# A minibinder on the helical face of a stress-response A/B barrel protein

The surface this binder covers is a run of helices and short loops on a stress-response A/B barrel domain-containing protein. It offers leucine, valine and proline side chains, interspersed with serines, glutamates and a lysine. The binder, 74 residues long, lays a beta sheet across it.

Target sequence: MKALITLTAFLLLMTTAPAADAPYRHVVFFKFKDSASPEQVQSIEKAFIELAKKVETVKSFEWGTNVSPENMNDGFTHCFFVTFADKAGLETYLPHPAHSEFVSKLKPVLDKACVLDYTAR

Starting binder: DDEYEWKNYGDNYGAAVKRRKGRLVYAFYRLVEDSDPDNPTYYVFFYDRGRLTADDEEYTLDEAIELIEDFMNQ

In silico complex, binder last:
Amino acid sequence: MKALITLTAFLLLMTTAPAADAPYRHVVFFKFKDSASPEQVQSIEKAFIELAKKVETVKSFEWGTNVSPENMNDGFTHCFFVTFADKAGLETYLPHPAHSEFVSKLKPVLDKACVLDYTAR
Amino acid sequence: DDEYEWKNYGDNYGAAVKRRKGRLVYAFYRLVEDSDPDNPTYYVFFYDRGRLTADDEEYTLDEAIELIEDFMNQ
């Protein structure tokens, strides 16, 4: 008479535990200086791909260049879409030595960055 | 919550990190790859309130460290 109903109810409660936190997105847009050569831009593309591999908290990485016909990109040409499991993943990524190396390579060729960080809804 | 620590500290790279009331604050220096090896210079970057910033100047190592320490002690 012990606890089978109580154990079953406890197991059902455990299986209804709160959903894991939604992914944390770090979405980065670049506008390169007019003086940046195609080779310099390509070097940055490769460097960001390598950065995403070096930081263990990066869950996924995707990028592309603007092809929108609306011409509303304000000179931003590149989007790099980085996903972490949570905000702590981003906070490991930001001061990581690989990130600082990337930013140092980026600085001389970058005109402007636009960054959106958010938890997926 | 204003205490900072140097995570790395070397000839090519160093970063100082703290939290201010839970908010990540950091700064770093990194050797400019094409600087004169007899007179190496560094980029310095600052991060607070979600913004990573730098000026257009290159600094000596001592200047870079002083700038970062000044920033971290604000």

All structures and outcomes here come from computational prediction and assessment of the interface, not from measurement. Each variant adds one mutation to the incumbent, the best design so far, and is compared with it.

## The second strand and the contacts around target K107

Suppose we introduce Y13->R in the binder's second strand. What happens to binding?

Result: Predicted binding falls sharply. Y13 lies against target P97 and S100 and hydrogen-bonds to the backbone of P95. With arginine, the binder cannot be placed reliably, which suggests that a flexible, charged chain is a poor substitute for the ring.

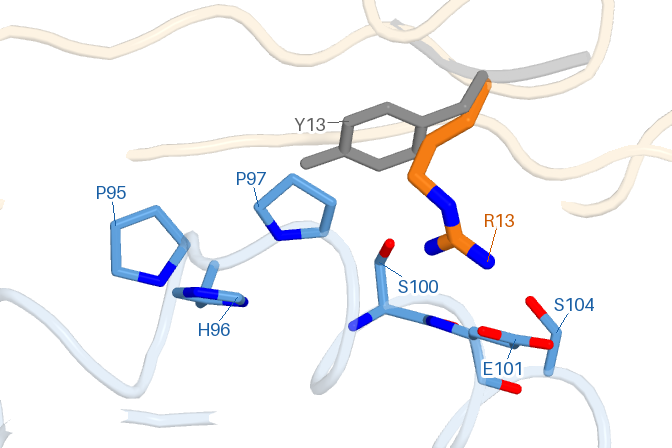
Y13->R overlaid on the earlier pose near target P95, P97 and S100, with the old side chain gray, the new one orange and target residues blue. These views use one predicted model apiece and draw its polar contacts as dashes; only those that persist from model to model count as bonds in the text.

Does R19->N, on the same strand, give better affinity than the incumbent has?

Result: No, predicted affinity is poorer. Binder R19 forms a salt bridge with target E91. Asparagine is neutral and shorter, so it probably cannot replace that pairing, though this variant's position on the target is uncertain.

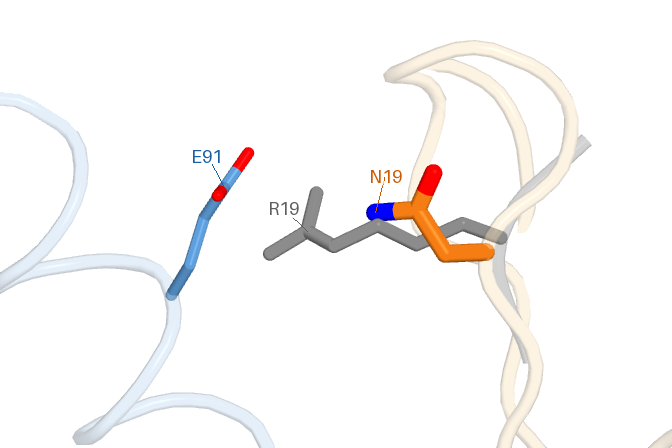
R19->N overlaid on the earlier pose, beside target E91.

Would the A54->S variant, altered in a binder loop, bind the target better or worse than the incumbent?

Result: Better in the prediction, and this variant becomes the incumbent. Alanine only grazes target K107, whereas serine hydrogen-bonds to it. Elsewhere, binder E33 no longer sits near the like-charged target E101, and binder D56 loses its salt bridge to K107. The new bond and the eased repulsion may both contribute.

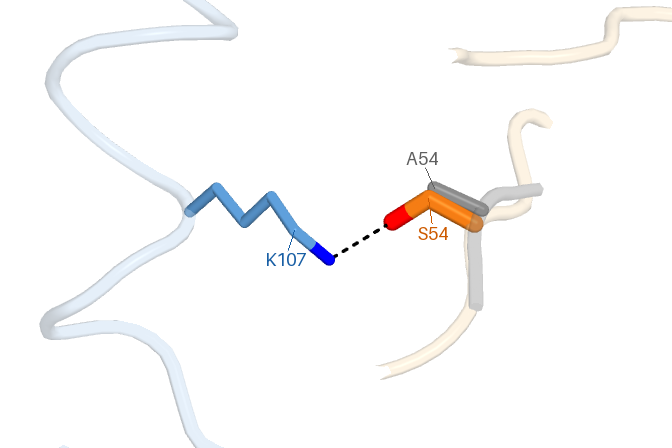
A54->S beside target K107.

Would A15->I, in the second strand, compromise the binder's hold?

Result: Yes, the predicted hold is far weaker, so the incumbent stands. A15 has no consistent contact with the target, and the isoleucine variant finds no dependable placement. A branched side chain may crowd its present surroundings, but the contacts do not show the cause.

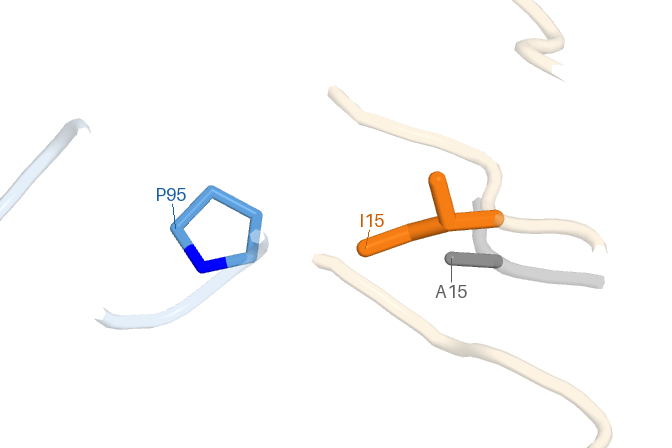
A15->I beside target P95.

What happens to binding if we introduce Y43->N in the fourth strand?

Result: Computed binding drops steeply. The tyrosine rests against target S104 and K107, and with asparagine the complex is no longer predicted with confidence. A small amide presumably cannot supply the broad surface that a ring offers the lysine's long side chain.

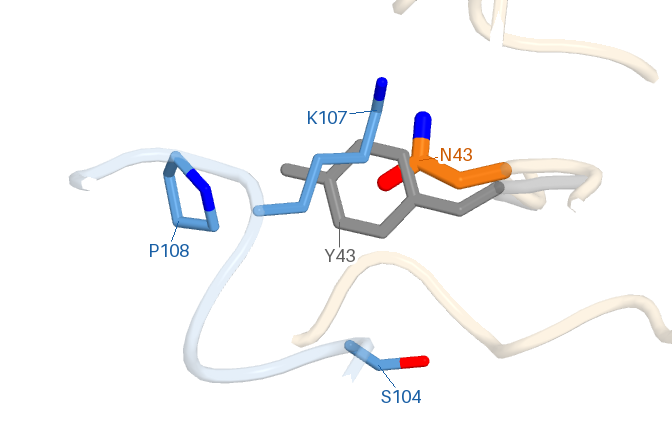
Y43->N overlaid on the earlier pose, near target S104, K107 and P108.

## The sheet over the target helix

Does R30->H, in the third strand, improve on the incumbent's affinity?

Result: Yes, predicted affinity is better, and H30 is carried forward with S54. Arginine hydrogen-bonds to target S100 and the P97 backbone while touching S100, E101 and S104. Histidine sits against E101 and S104 and hydrogen-bonds to S104. A compact polar ring may fit this part of the helix with less loss of flexibility than a long arginine.

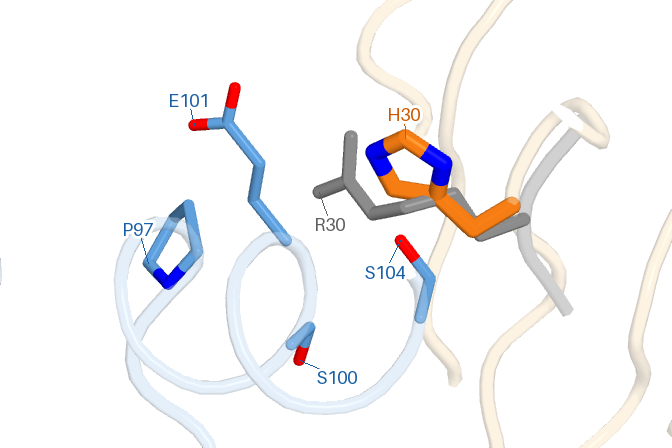
R30->H among target P97, S100, E101 and S104.

Would the L52->N variant, altered in the fifth strand, bind better or worse?

Result: Worse than the incumbent, as modelled. Leucine makes a hydrophobic contact with target V103, while asparagine keeps no lasting contact. Binder H30 now touches target S100 and the D56 salt bridge to target K107 returns, but these apparently do not repay the loss.

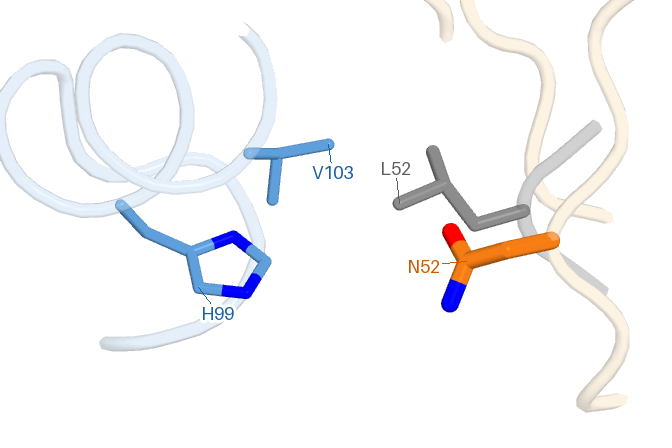
L52->N near target H99 and V103.

Is Y43->W likely to loosen the binder's hold?

Result: Unlikely; the predicted hold stays about the same, and the incumbent keeps Y43. Tryptophan covers target S104 and K107 as tyrosine does, and binder D56 regains its salt bridge. Set beside the asparagine variant, this suggests that the position needs a broad ring and gains little from a larger one.

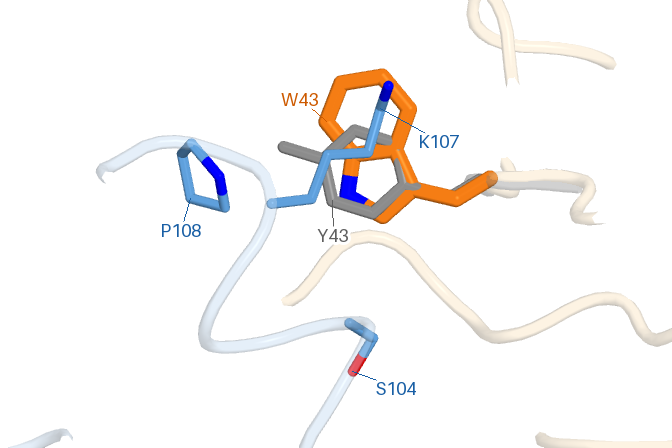
Y43->W near target S104, K107 and P108.

Now take F28->W, in the third strand. What happens to binding?

Result: Predicted binding decreases. Either ring meets target S100 and V103, but with tryptophan, binder L52 loses its contact with V103. The larger ring seems to keep its own contacts at a neighbour's expense.

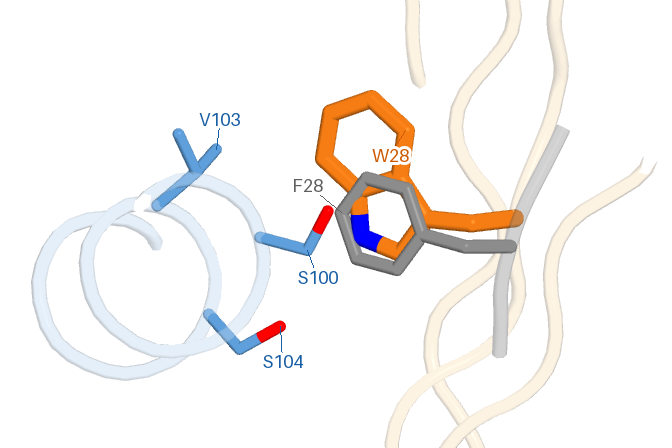
F28->W near target S100, V103 and S104.

## The edge near target E91

Does L24->I, also in the third strand, raise affinity?

Result: No, computed affinity is poorer. In the incumbent, leucine touches target E91 and L94, while isoleucine touches E91 and P95. The two side chains are the same size, so branching closer to the backbone probably explains the shift away from L94.

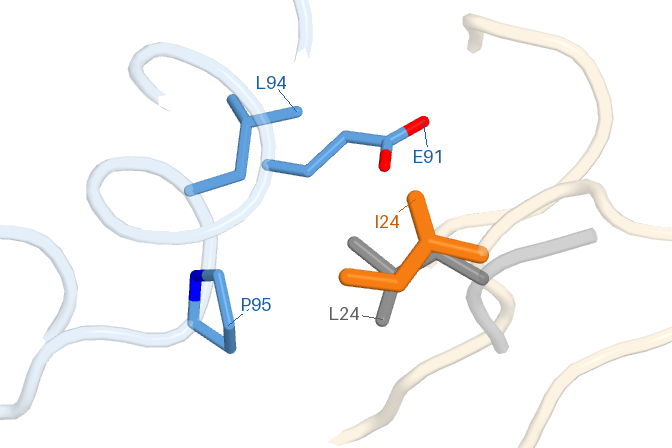
L24->I near target E91, L94 and P95.

Would the R19->I variant bind better or worse than the incumbent?

Result: It is predicted to bind worse. Isoleucine generally suits a strand, but here it gives up the salt bridge to target E91 and makes no stable contact in return. Both neutral replacements fall short, which points to the value of arginine's charge and reach.

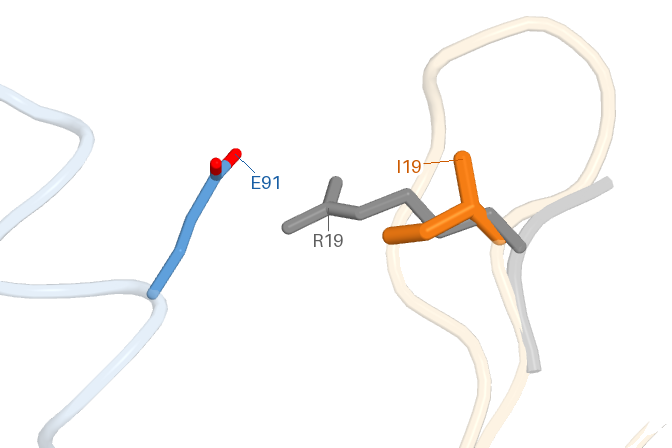
R19->I beside target E91.

## The aromatic centre and its neighbours

Would F28->Y compromise the hold on the target?

Result: Yes, severely, according to the prediction. Phenylalanine lies against target S100 and V103, and adding just a hydroxyl leaves the binder without a reliable placement. That polar group may lack room or a hydrogen-bond partner here.

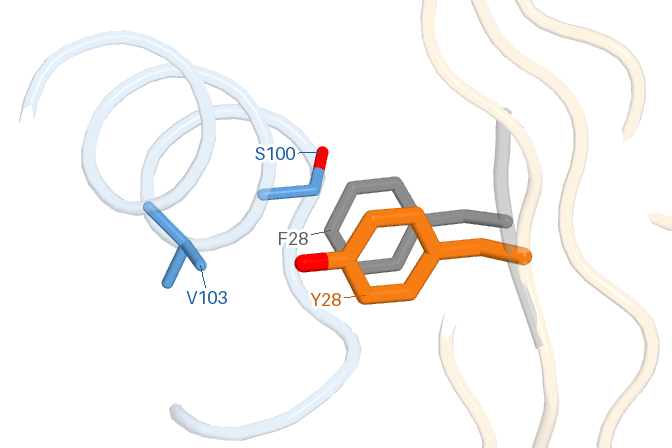
F28->Y near target S100 and V103.

Suppose we introduce F28->L instead. How does binding respond?

Result: Modelled binding decreases greatly. Leucine keeps target S100 but trades V103 for P95. Binder H30 and Y43 both lose contact with target S104, and Y43 also loses K107. The smaller side chain may let the sheet settle differently along the helix.

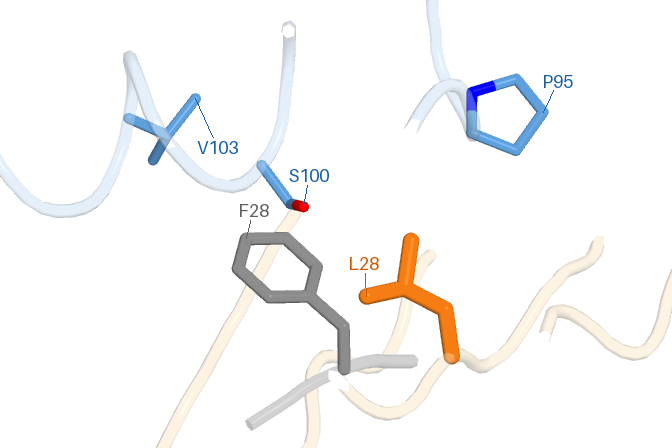
F28->L near target P95, S100 and V103.

Does F45->W, in the fourth strand, give better affinity?

Result: No, predicted affinity is far poorer. Phenylalanine spans target V103, S104 and K107, whereas tryptophan misses S104. Binder H30 also parts from target E101, Y43 parts from S104, and S54 loses its hydrogen bond to K107. Although binder V17 reaches target P95 and the D56 salt bridge returns, the extra bulk appears to upset the surrounding fit.

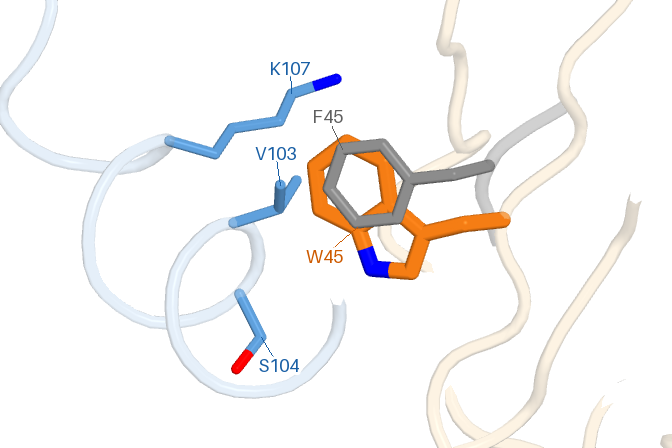
F45->W near target V103, S104 and K107.

With Y26->F in its third strand, would the binder grip the target better or worse than the incumbent does?

Result: Better, as computed, so F26 joins H30 and S54 in the incumbent. The ring still rests on target L94 and P95, although the hydrogen bond to the L94 backbone is gone. Burying a hydroxyl means stripping away its water, and this bond may not have covered that cost.

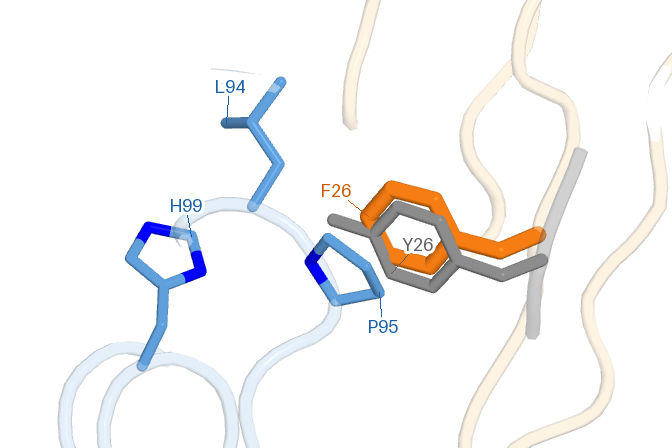
Y26->F near target L94, P95 and H99.

With F26 in place, would F28->Y weaken the hold?

Result: Yes, the expected hold is again far weaker. Tyrosine touches target S100 but loses V103, and binder L24 loses target L94. New contacts from binder N8, H30 and D56, to target P97, S100 and K107 respectively, do not compensate. Taken together, the variants at position 28 suggest a site closely matched to phenylalanine's size and nonpolar character.

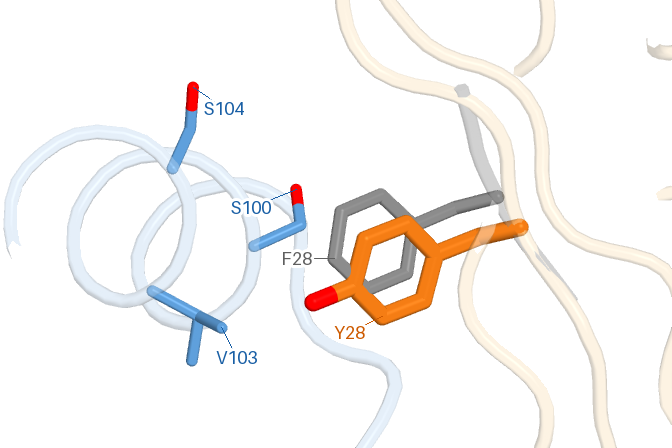
F28->Y near target S100, V103 and S104.

What happens to binding if we introduce A15->I into the present incumbent?

Result: Predicted binding increases, and I15 is kept. Isoleucine reaches target P95, where alanine has no regular contact. Binder Y13 moves its hydrogen bond from the target's P95 backbone to S100, and binder L24 loses target L94.

The same mutation fares far worse in the binder that carries R30 and Y26. Because binder position 26 also touches P95, removing its hydroxyl may help accommodate isoleucine, but no variant separates that effect from the effect of R30->H.

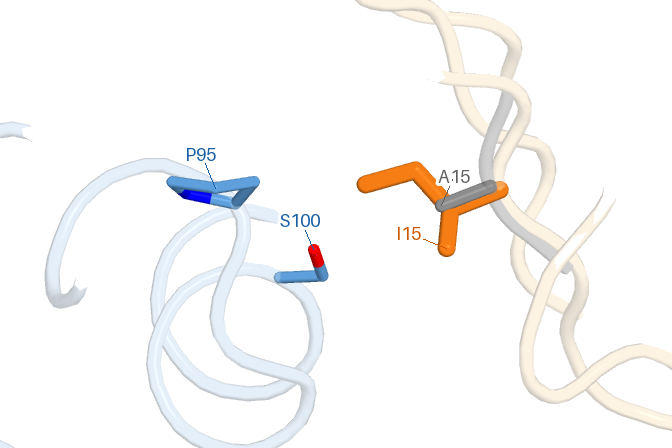
A15->I near target P95 and S100.

## The whole interface

The best design overall carries A15->I, Y26->F, R30->H and A54->S. It ranks far above the starting binder, and its interface is predicted with confidence.

Final binder: DDEYEWKNYGDNYGIAVKRRKGRLVFAFYHLVEDSDPDNPTYYVFFYDRGRLTSDDEEYTLDEAIELIEDFMNQ

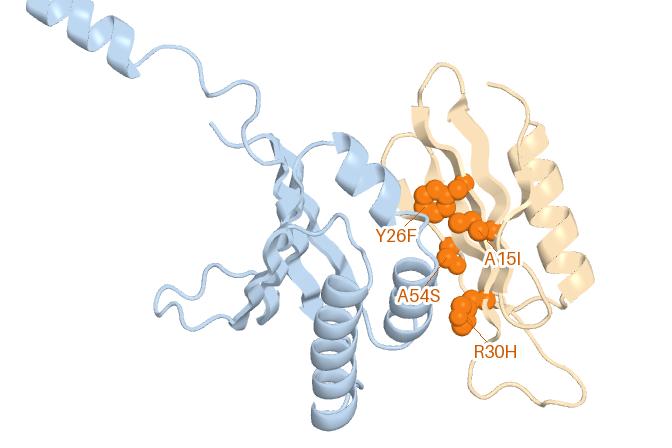
The final complex, with the target pale blue, the binder pale orange and the side chains that differ from the start as orange spheres.

What, then, does this target want from a binder? The predictions favor a closely fitted nonpolar centre: phenylalanines at binder positions 28 and 45 and leucine at 52 around target V103, with phenylalanine at 26 over L94 and P95. Leucine is preferred to isoleucine at 24. Isoleucine at 15 adds contact with P95, but helps only in the design that already has F26 and H30.

Around that centre, they favor tyrosine at binder position 13 against target P97 and S100, and a broad ring, tyrosine or tryptophan, at 43 against S104 and K107. The preferred polar residues each have a target partner within reach: arginine at 19 for E91, histidine at 30 for S104 and serine at 54 for K107.

The predictions argue against enlarging the rings at 28 and 45, shrinking 28, or placing a hydroxyl on the ring at 26 or 28. They also disfavor arginine at 13, a neutral residue at 19, and a small polar side chain at 43 or 52.